The target is an ArsR family transcriptional regulator.

Target sequence: MNDYKNQILEILKNSEQPMDVEKIREAAGIGNWNTALKHLLELKLQGIIEGQKTTKSWVFWIKKEASER

Starting nanobody (both chains are numbered sequentially, without an antibody scheme): QVQLQESGGGLVQAGGSLRLSCAASGNIFRILTMGWYRQAPGKEREFVASIDTDGYTKYADSVKGRFTISRDNAKNTVYLQMNSLKPEDTAVYYCAVVLQDYDNGDDYEIYWGQGTQVTVSS

Co-folded model of the target and the binder:
Amino acid sequence: MNDYKNQILEILKNSEQPMDVEKIREAAGIGNWNTALKHLLELKLQGIIEGQKTTKSWVFWIKKEASER
Amino acid sequence: QVQLQESGGGLVQAGGSLRLSCAASGNIFRILTMGWYRQAPGKEREFVASIDTDGYTKYADSVKGRFTISRDNAKNTVYLQMNSLKPEDTAVYYCAVVLQDYDNGDDYEIYWGQGTQVTVSS
């Protein structure tokens, strides 16, 4: 897992609320919005985090443990 | 536009094996992370396995030790080797990938295939 994905996971683990891509980008020190979104969608595809598309962006959060989905 | 073509599904007896393939087509082969999801009748689509461009794999707990995901970047293809199949593995299996949206070159989306049916009989 690359440095950005590890940083994103730490940020989301410490967040009590779903976070917007721009806020995640800033907290993780990622310079490009598209780069941040790419990593977030990869984590979502891997089943590690959850995410939902909004009207103009995405929000992401850590999946709660032990739920069958 | 990217097209994902799954193949290799079918009917197999419990304890048997199947190998699923998913080929990505198009001139922009930006296969970053590829994965497999499945959806059984009456259930939500669930994560099965994924593999990133560095070869790191993740598996759902229900398939660990039985399924193996691999990739061939020269062919833009990902494989899911499914061994020791059980009736509860019966589902439509979907290939998925994160790719840049060609209509909007600044966005990424998750693209899904049409699915391939796997049926495991007892």
């Amino acid at each position: 897992m690359n440095d950005y994905k590890n940083q994103i996971l730490e940020i989301l683990k410490n967040s009590e609320q779903p976070m917007d891509v721009e806020k995640i980008r800033e907290a993780a020190g990622i310079g490009n919005w598209n780069t941040a979104l790419k990593h977030l969608l990869e984590l979502k595809l891997q089943g590690i985090i959850e995410g939902q598309k909004t009207t103009k962006s995405w929000v992401f959060w850590i999946k709660k443990e032990a739920s069958e989905r | 536009q990217v097209q994902l073509q799954e193949s290799g599904g079918g009917l197999v007896q419990a304890g048997g094996s199947l190998r699923l393939s998913c080929a990505a087509s198009g001139n922009i082969f930006r296969i970053l992370t590829m994965g497999w999801y499945r959806q059984a009748p009456g259930k939500e689509r669930e994560f099965v396995a994924s593999i990133d461009t560095d070869g790191y794999t993740k598996y759902a707990d229900s398939v660990k030790g039985r399924f193996t995901i691999s990739r061939d970047n020269a062919k833009n293809t990902v494989y899911l080797q499914m061994n020791s199949l059980k009736p509860e593995d019966t589902a439509v299996y979907y290939c998925a990938v994160v790719l840049q949206d060609y209509d909007n070159g600044d966005d990424y989306e998750i693209y899904w295939g049409q699915g391939t049916q796997v049926t495991v009989s007892s």

All structures and binding effects here are computed rather than measured, and may be mistaken.

## Variant 1: L32 and V97

Problem: In the binder, CDR1's L32 rests against target K38, and CDR3's V97 grazes target L45. Is L32->I with V97->P predicted to be neutral for binding?

Solution: No, it is predicted to be very detrimental, and no reliable pose emerges. Proline removes a backbone NH and may distort the base of CDR3, though either mutation could be responsible. The starting nanobody remains the working design.

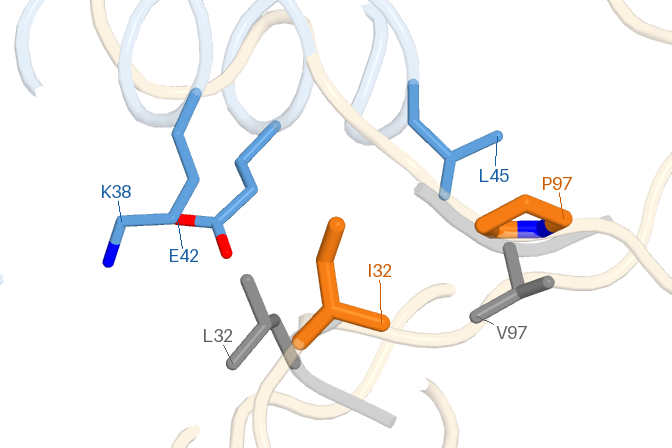
L32->I and V97->P overlaid on the earlier pose near target K38, E42 and L45, with old side chains gray, new ones orange and target residues blue. The close-ups each come from a single predicted structure, whose polar contacts are dashed; some don't hold up in repeat predictions, and the text doesn't count them.

## Variant 2: D52 and K58

Problem: In CDR2, D52 brushes target Q46 and K58 lies against target I48. Tell me whether D52->Y with K58->R affects predicted binding.

Solution: It seems to: predicted binding weakens, and the pose is uncertain. Both replacements are bulkier and might crowd the end of the target helix. Neither is kept.

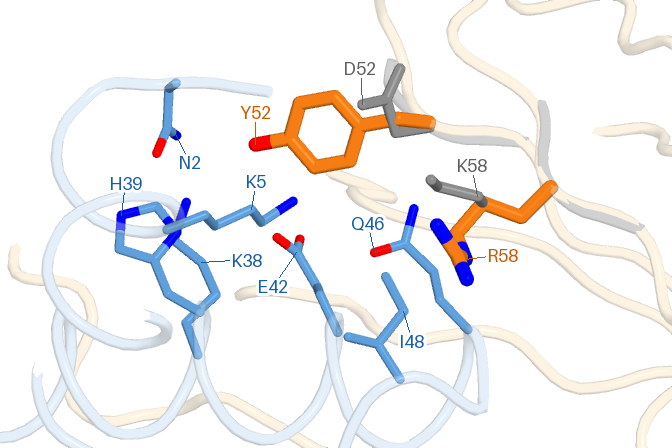
D52->Y and K58->R overlaid on the earlier pose near target E42, Q46 and I48.

## Variant 3: S50

Problem: CDR2's S50 sits against Q46, at the end of a target helix. Give a verdict on S50->Q: tighter, looser or the same predicted binding?

Solution: Much looser in the prediction, with no dependable pose. Glutamine is polar like serine but considerably longer, suggesting that space here is limited. S50 stays.

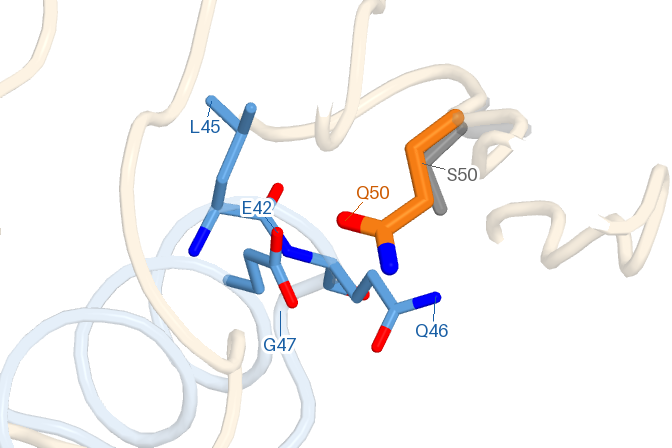
S50->Q overlaid on the earlier pose near target L45, Q46 and G47.

## Variant 4: G35 and K58

Problem: Binder G35, in CDR1, lightly touches target L45, while K58 meets target I48. Can you tell me how predicted binding shifts, if at all, with G35->P and K58->R?

Solution: It shifts sharply downward, and the modelled pose is unreliable. Replacing flexible glycine with rigid proline may strain the backbone facing L45, although arginine could contribute. Both are dropped.

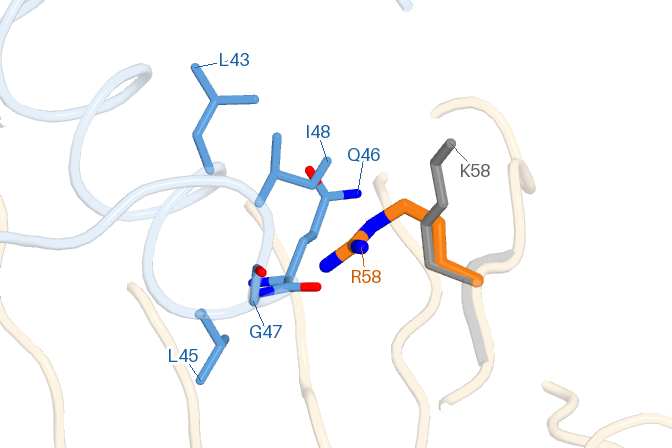
K58->R overlaid on the earlier pose near target Q46, G47 and I48.

## Variant 5: D52

Problem: Binder D52 makes only slight contact with target Q46. Suppose someone swaps in D52->E. Would that be a predicted upgrade?

Solution: No, the prediction is more of a wash. The longer side chain hydrogen-bonds to Q46 but brings its negative charge close to target E42, and binder T33 loses its contact with E42. Gain and cost plausibly cancel, and D52 stays.

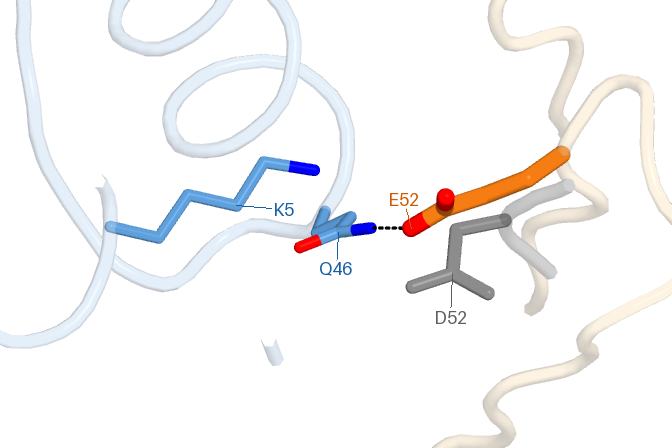
D52->E with target K5 and Q46.

## Variant 6: S50

Problem: Binder S50 nestles against target Q46. True or false: relative to the working design, S50->N is predicted to favor binding.

Solution: False; it is predicted to disfavor binding strongly, leaving no trustworthy pose. Asparagine is shorter than glutamine, yet even this amide appears too large for the site. It is discarded.

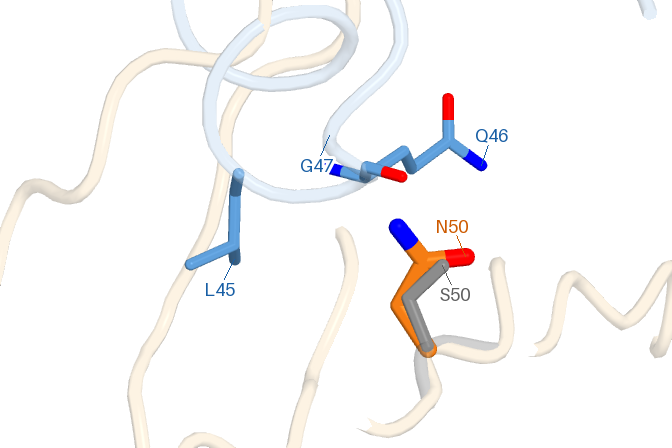
S50->N overlaid on the earlier pose near target L45, Q46 and G47.

## Variant 7: G35 and D106

Problem: Binder G35 grazes target L45, and CDR3's D106 grazes target N34. Is G35->P with D106->N neutral for predicted binding?

Solution: No, it is predicted to be highly detrimental, and the binder cannot be placed with confidence. Asparagine preserves aspartate's shape, so suspicion falls on the proline shared with variant 4, though it is never tested alone. Neither is kept.

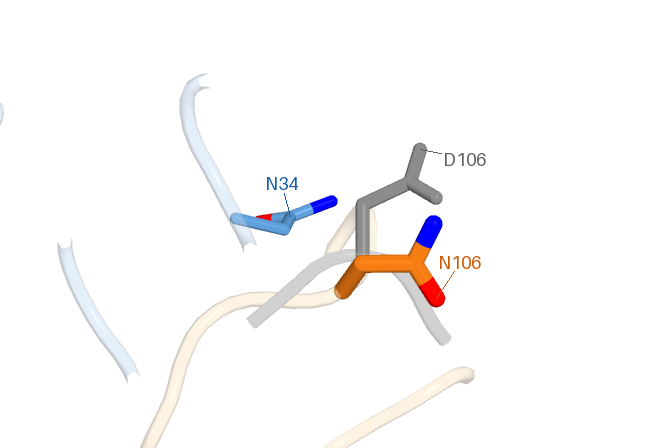
D106->N with target N34.

## Variant 8: S50 and D106

Problem: Binder S50 contacts target Q46, while D106 just reaches target N34. Tell me whether S50->F with D106->R affects modelled binding.

Solution: It seems to: modelled binding weakens, without a dependable pose. An aromatic ring probably fits poorly in serine's space, and the effect of reversing the charge at 106 cannot be separated from that. The working design is unchanged.

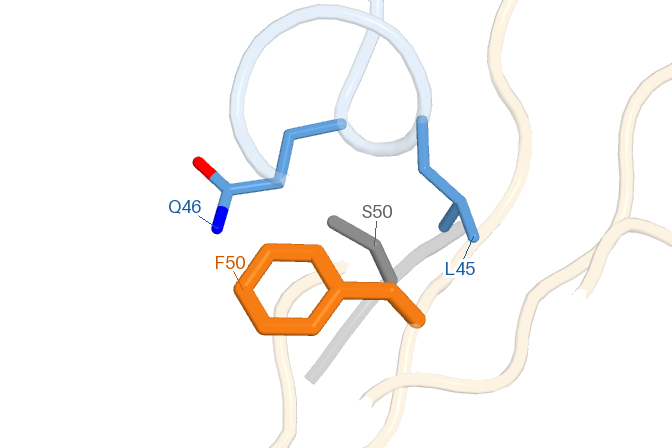
S50->F with target L45 and Q46.

## Variant 9: S50 and Y108

Problem: Binder S50 meets target Q46, and CDR3's Y108 lies against target N34 and K38. What is the predicted verdict on S50->R with Y108->K: tighter, looser or the same?

Solution: Far looser in the prediction, with the pose unresolved. Arginine may overfill position 50, while lysine gives up an aromatic surface and could repel K38. Both are rejected.

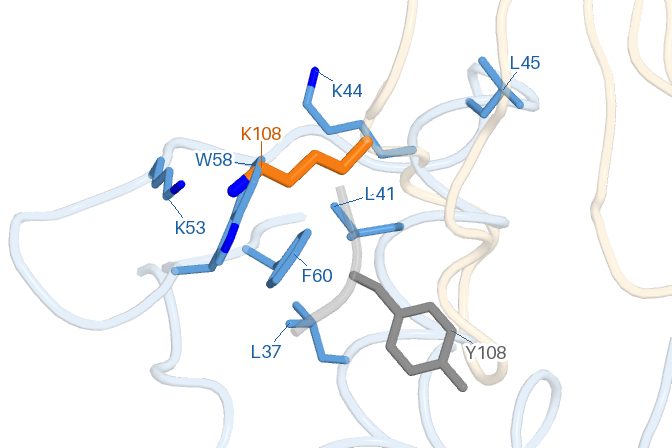
Y108->K overlaid on the earlier pose near target L37, L41 and K44.

## Variant 10: D107

Problem: CDR3's D107 only skims target N34. How does predicted binding shift, if at all, with D107->K?

Solution: Predicted binding shifts upward. K107 still only skims N34, so its own contacts do not explain the gain. A positive charge within this acidic stretch of CDR3 might reduce internal repulsion and help the loop settle. D107->K enters the working design.

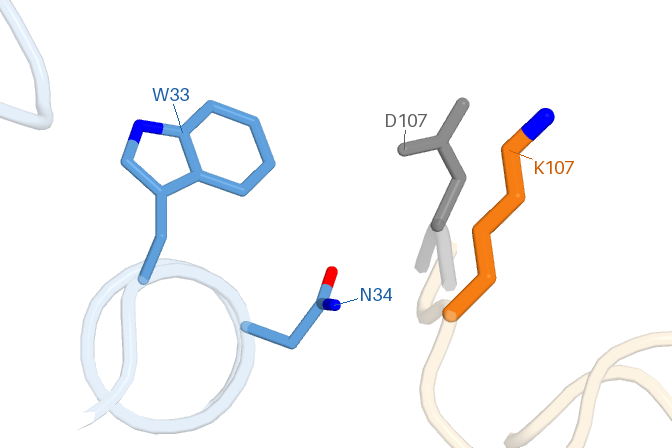
D107->K with target W33 and N34.

## Variant 11: V98 and Y108

Problem: CDR3's V98 fits against target L41, E42 and L45, and Y108 against target N34 and K38. Suppose someone swaps in V98->T and Y108->N. Would predicted binding get an upgrade?

Solution: No, a large predicted downgrade, with no reliable pose. Threonine keeps valine's shape but brings a hydroxyl toward the leucines, and asparagine lacks tyrosine's broad ring. Either could weaken packing along the helix, and neither is kept.

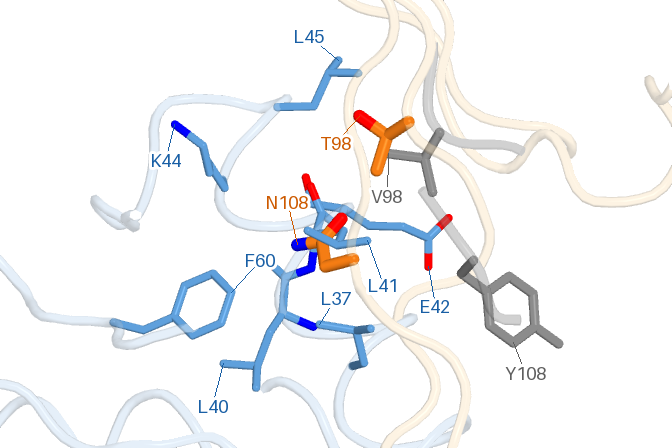
V98->T and Y108->N overlaid on the earlier pose near target L37, L41, E42 and L45.

## Variant 12: V98 and D106

Problem: Binder V98 covers target L41, E42 and L45. In the working design, D106 now makes a backbone hydrogen bond to target N34. True or false: V98->R with D106->S is expected to favor binding.

Solution: False; it is expected to disfavor binding heavily, and the pose is uncertain. Serine could in principle preserve a backbone bond, so a long, charged arginine against the leucines is the likelier cause. Both are dropped.

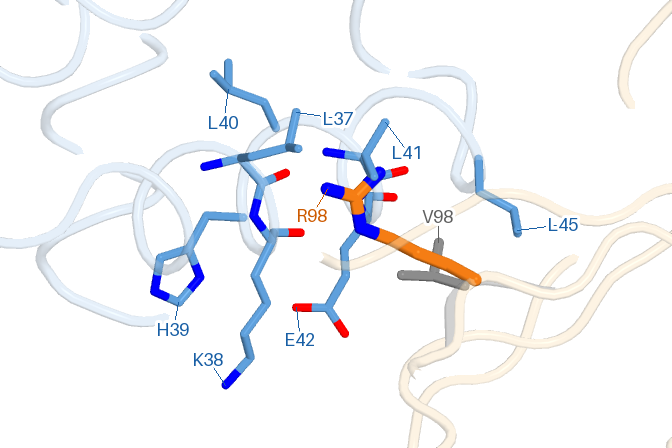
V98->R overlaid on the earlier pose near target L41, E42 and L45.

## Variant 13: S50 and V98

Problem: Binder S50 touches target Q46, and V98 sits on target L41, E42 and L45. Is S50->T with V98->Y a neutral change in the prediction?

Solution: No, it is predicted to be severely detrimental, with no convincing pose. Threonine adds a methyl group and tyrosine a whole ring, so either site may be overcrowded. The working design stands.

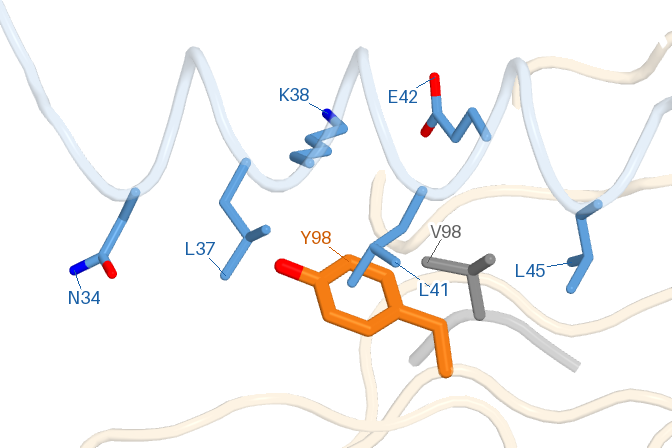
V98->Y with target K38, L41, E42 and L45.

## Variant 14: V98

Problem: Binder V98 contacts target E42 as well as L41 and L45. Tell me whether V98->K alone affects predicted binding.

Solution: It seems to: predicted binding weakens greatly, and no dependable pose is found. Although lysine could in principle pair with E42, the leucines apparently call for a compact, nonpolar partner. That reading also fits the threonine, arginine and tyrosine variants. V98 stays.

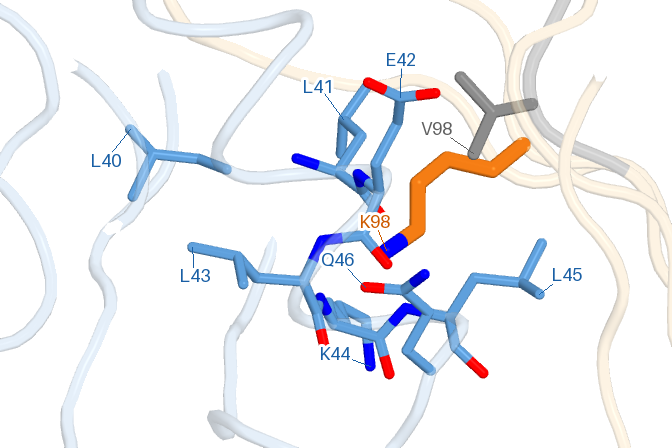
V98->K overlaid on the earlier pose near target L41, E42 and L45.

## Variant 15: K58 and D106

Problem: Binder K58 leans on I48 in a target loop, and D106 bonds through its backbone to target N34. Give a predicted verdict on K58->Y with D106->F: tighter, looser or the same?

Solution: Looser, as modelled. Y58 lies against Q46 instead of I48, while F106 keeps the backbone bond. Binder K107 gains contact with target W33, but S50 loses Q46 and I110 loses target K44. Tyrosine may be displacing S50, though the two mutations are not separated. Neither is kept.

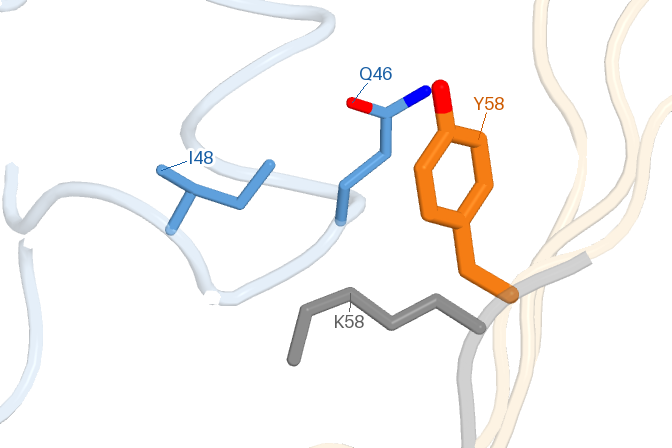
K58->Y with target Q46 and I48.

## Variant 16: S50 and I110

Problem: Binder S50 rests on target Q46, and CDR3's I110 on target L41, K44 and L45. Can you say how predicted binding shifts with S50->R and I110->V?

Solution: It shifts far downward, and the modelled pose is unreliable. Valine may leave a gap, but every variant that enlarges S50 has fared poorly, so arginine alone could account for the result. Both are discarded.

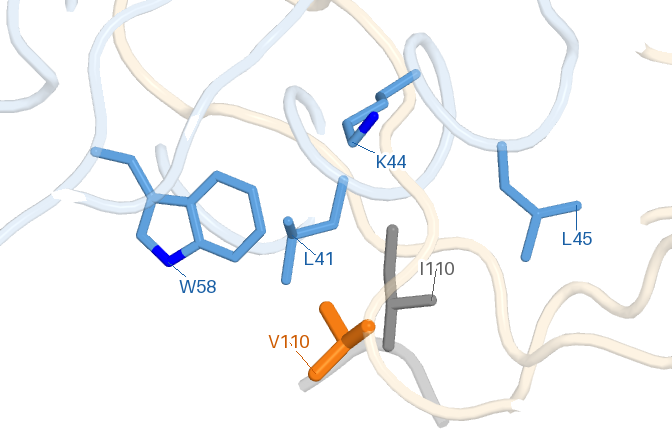
I110->V overlaid on the earlier pose near target L41, K44, L45 and W58.

## Variant 17: L32 and D106

Problem: Binder L32 now touches target K38 and E42, and D106 has its backbone bond to target N34. Suppose someone swaps in L32->T and D106->E. Would that upgrade predicted binding?

Solution: Yes, a predicted upgrade. T32 keeps the K38 contact and hydrogen-bonds to E42, while E106 retains the backbone bond. Binder K107 gains contact with target W33 and Y108 with target L37, though I110 loses K44. A small hydroxyl-bearing residue plausibly suits this charged patch better than leucine, but the credit belongs to the pair. Both join the working design.

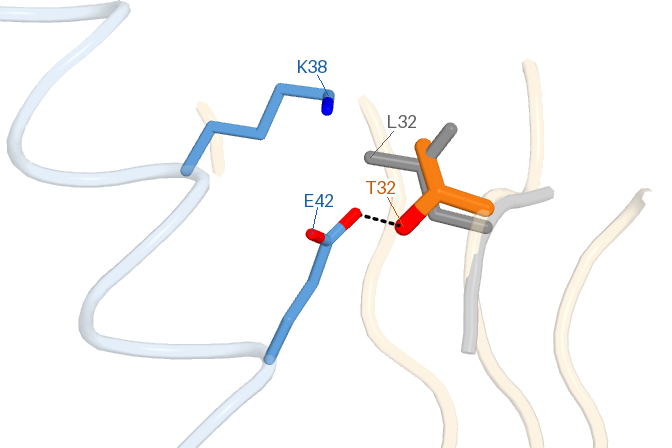
L32->T with target K38 and E42.

## Variant 18: Y108 and I110

Problem: Binder Y108 now lies along target N34, L37 and K38, with a backbone hydrogen bond to N34. I110 contacts target L41, L45 and W58. True or false: Y108->N with I110->E is predicted to favor binding.

Solution: False; it is predicted to disfavor binding strongly, with no reliable pose. Losing the ring and putting an acid among hydrophobic residues probably both cost packing. Neither is kept.

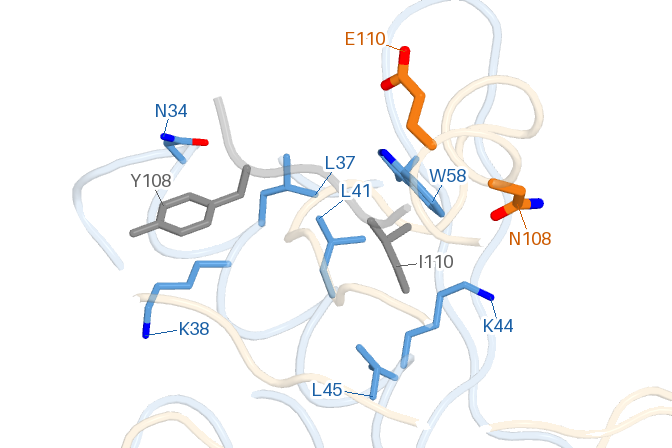
Y108->N and I110->E overlaid on the earlier pose near target N34, L37, K38, L41, L45 and W58.

## Variant 19: E106 and I110

Problem: Binder E106 makes a backbone hydrogen bond to target N34, and I110 sits against target L41, L45 and W58. Is E106->P with I110->L predicted to be neutral?

Solution: No, it is predicted to be beneficial. P106 keeps the bond, presumably through its carbonyl, and may stiffen the loop. L110 retains L45 and W58 and trades L41 for K44, so its different branching may suit the site. Their contributions cannot be separated, and both enter the working design.

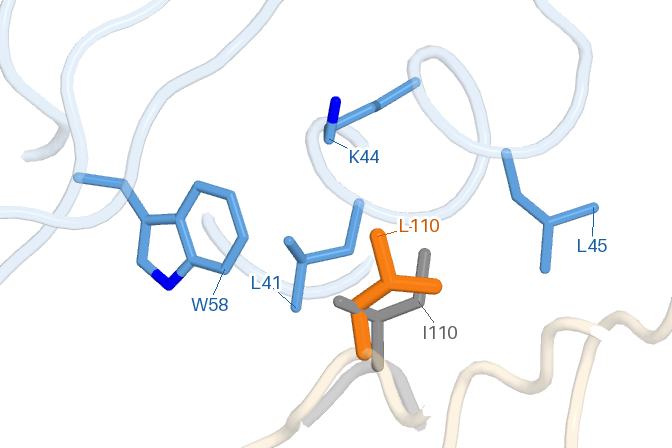
I110->L with target L41, K44, L45 and W58.

## What this target wants

The best design overall carries L32->T, D106->P, D107->K and I110->L. It has a confidently modelled interface and is predicted to bind far better than the start.

Final sequence: QVQLQESGGGLVQAGGSLRLSCAASGNIFRITTMGWYRQAPGKEREFVASIDTDGYTKYADSVKGRFTISRDNAKNTVYLQMNSLKPEDTAVYYCAVVLQDYDNGPKYELYWGQGTQVTVSS

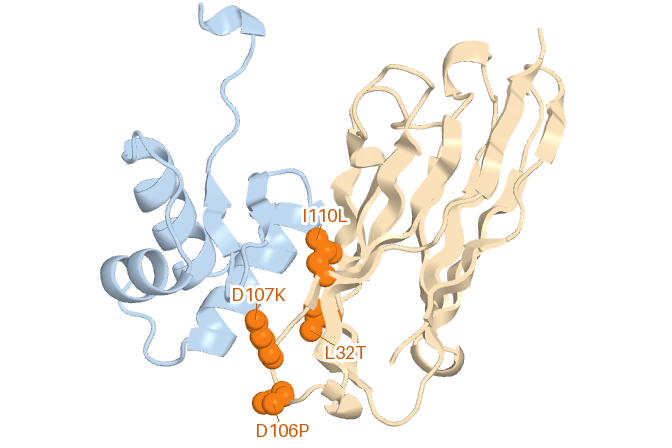
The final complex, with the target pale blue, the binder pale orange and side chains that differ from the start as orange spheres.

The predictions favor nonpolar packing around target L41 and L45. Compact binder V98 covers both, and L110 bridges L45 to K44 and W58. Binder T33, Y37, F47 and A96 also surround L45, with Y37 hydrogen-bonding to the backbone of K44 and L45, while binder E109 forms a salt bridge with target K53. These five positions are never mutated, so their preferences are untested.

Toward the start of the helix, the predictions favor aromatic binder Y108 against target N34, L37 and K38, lysine at 107 beside W33 and L37, and small, polar T32 at K38 and E42. Position 106 bonds to N34 through its backbone and accepts several side chains, including proline. At the other end, they favor tiny S50 against target Q46, with K58 reaching I48 and the Q46 backbone.

The clearest things to avoid, according to the predictions, are a larger residue at binder position 50 and lysine at 98. Paired mutations also caution against other polar or bulky residues at 98, proline at 35 or 97, replacing K58 or Y108, and an acid at 110.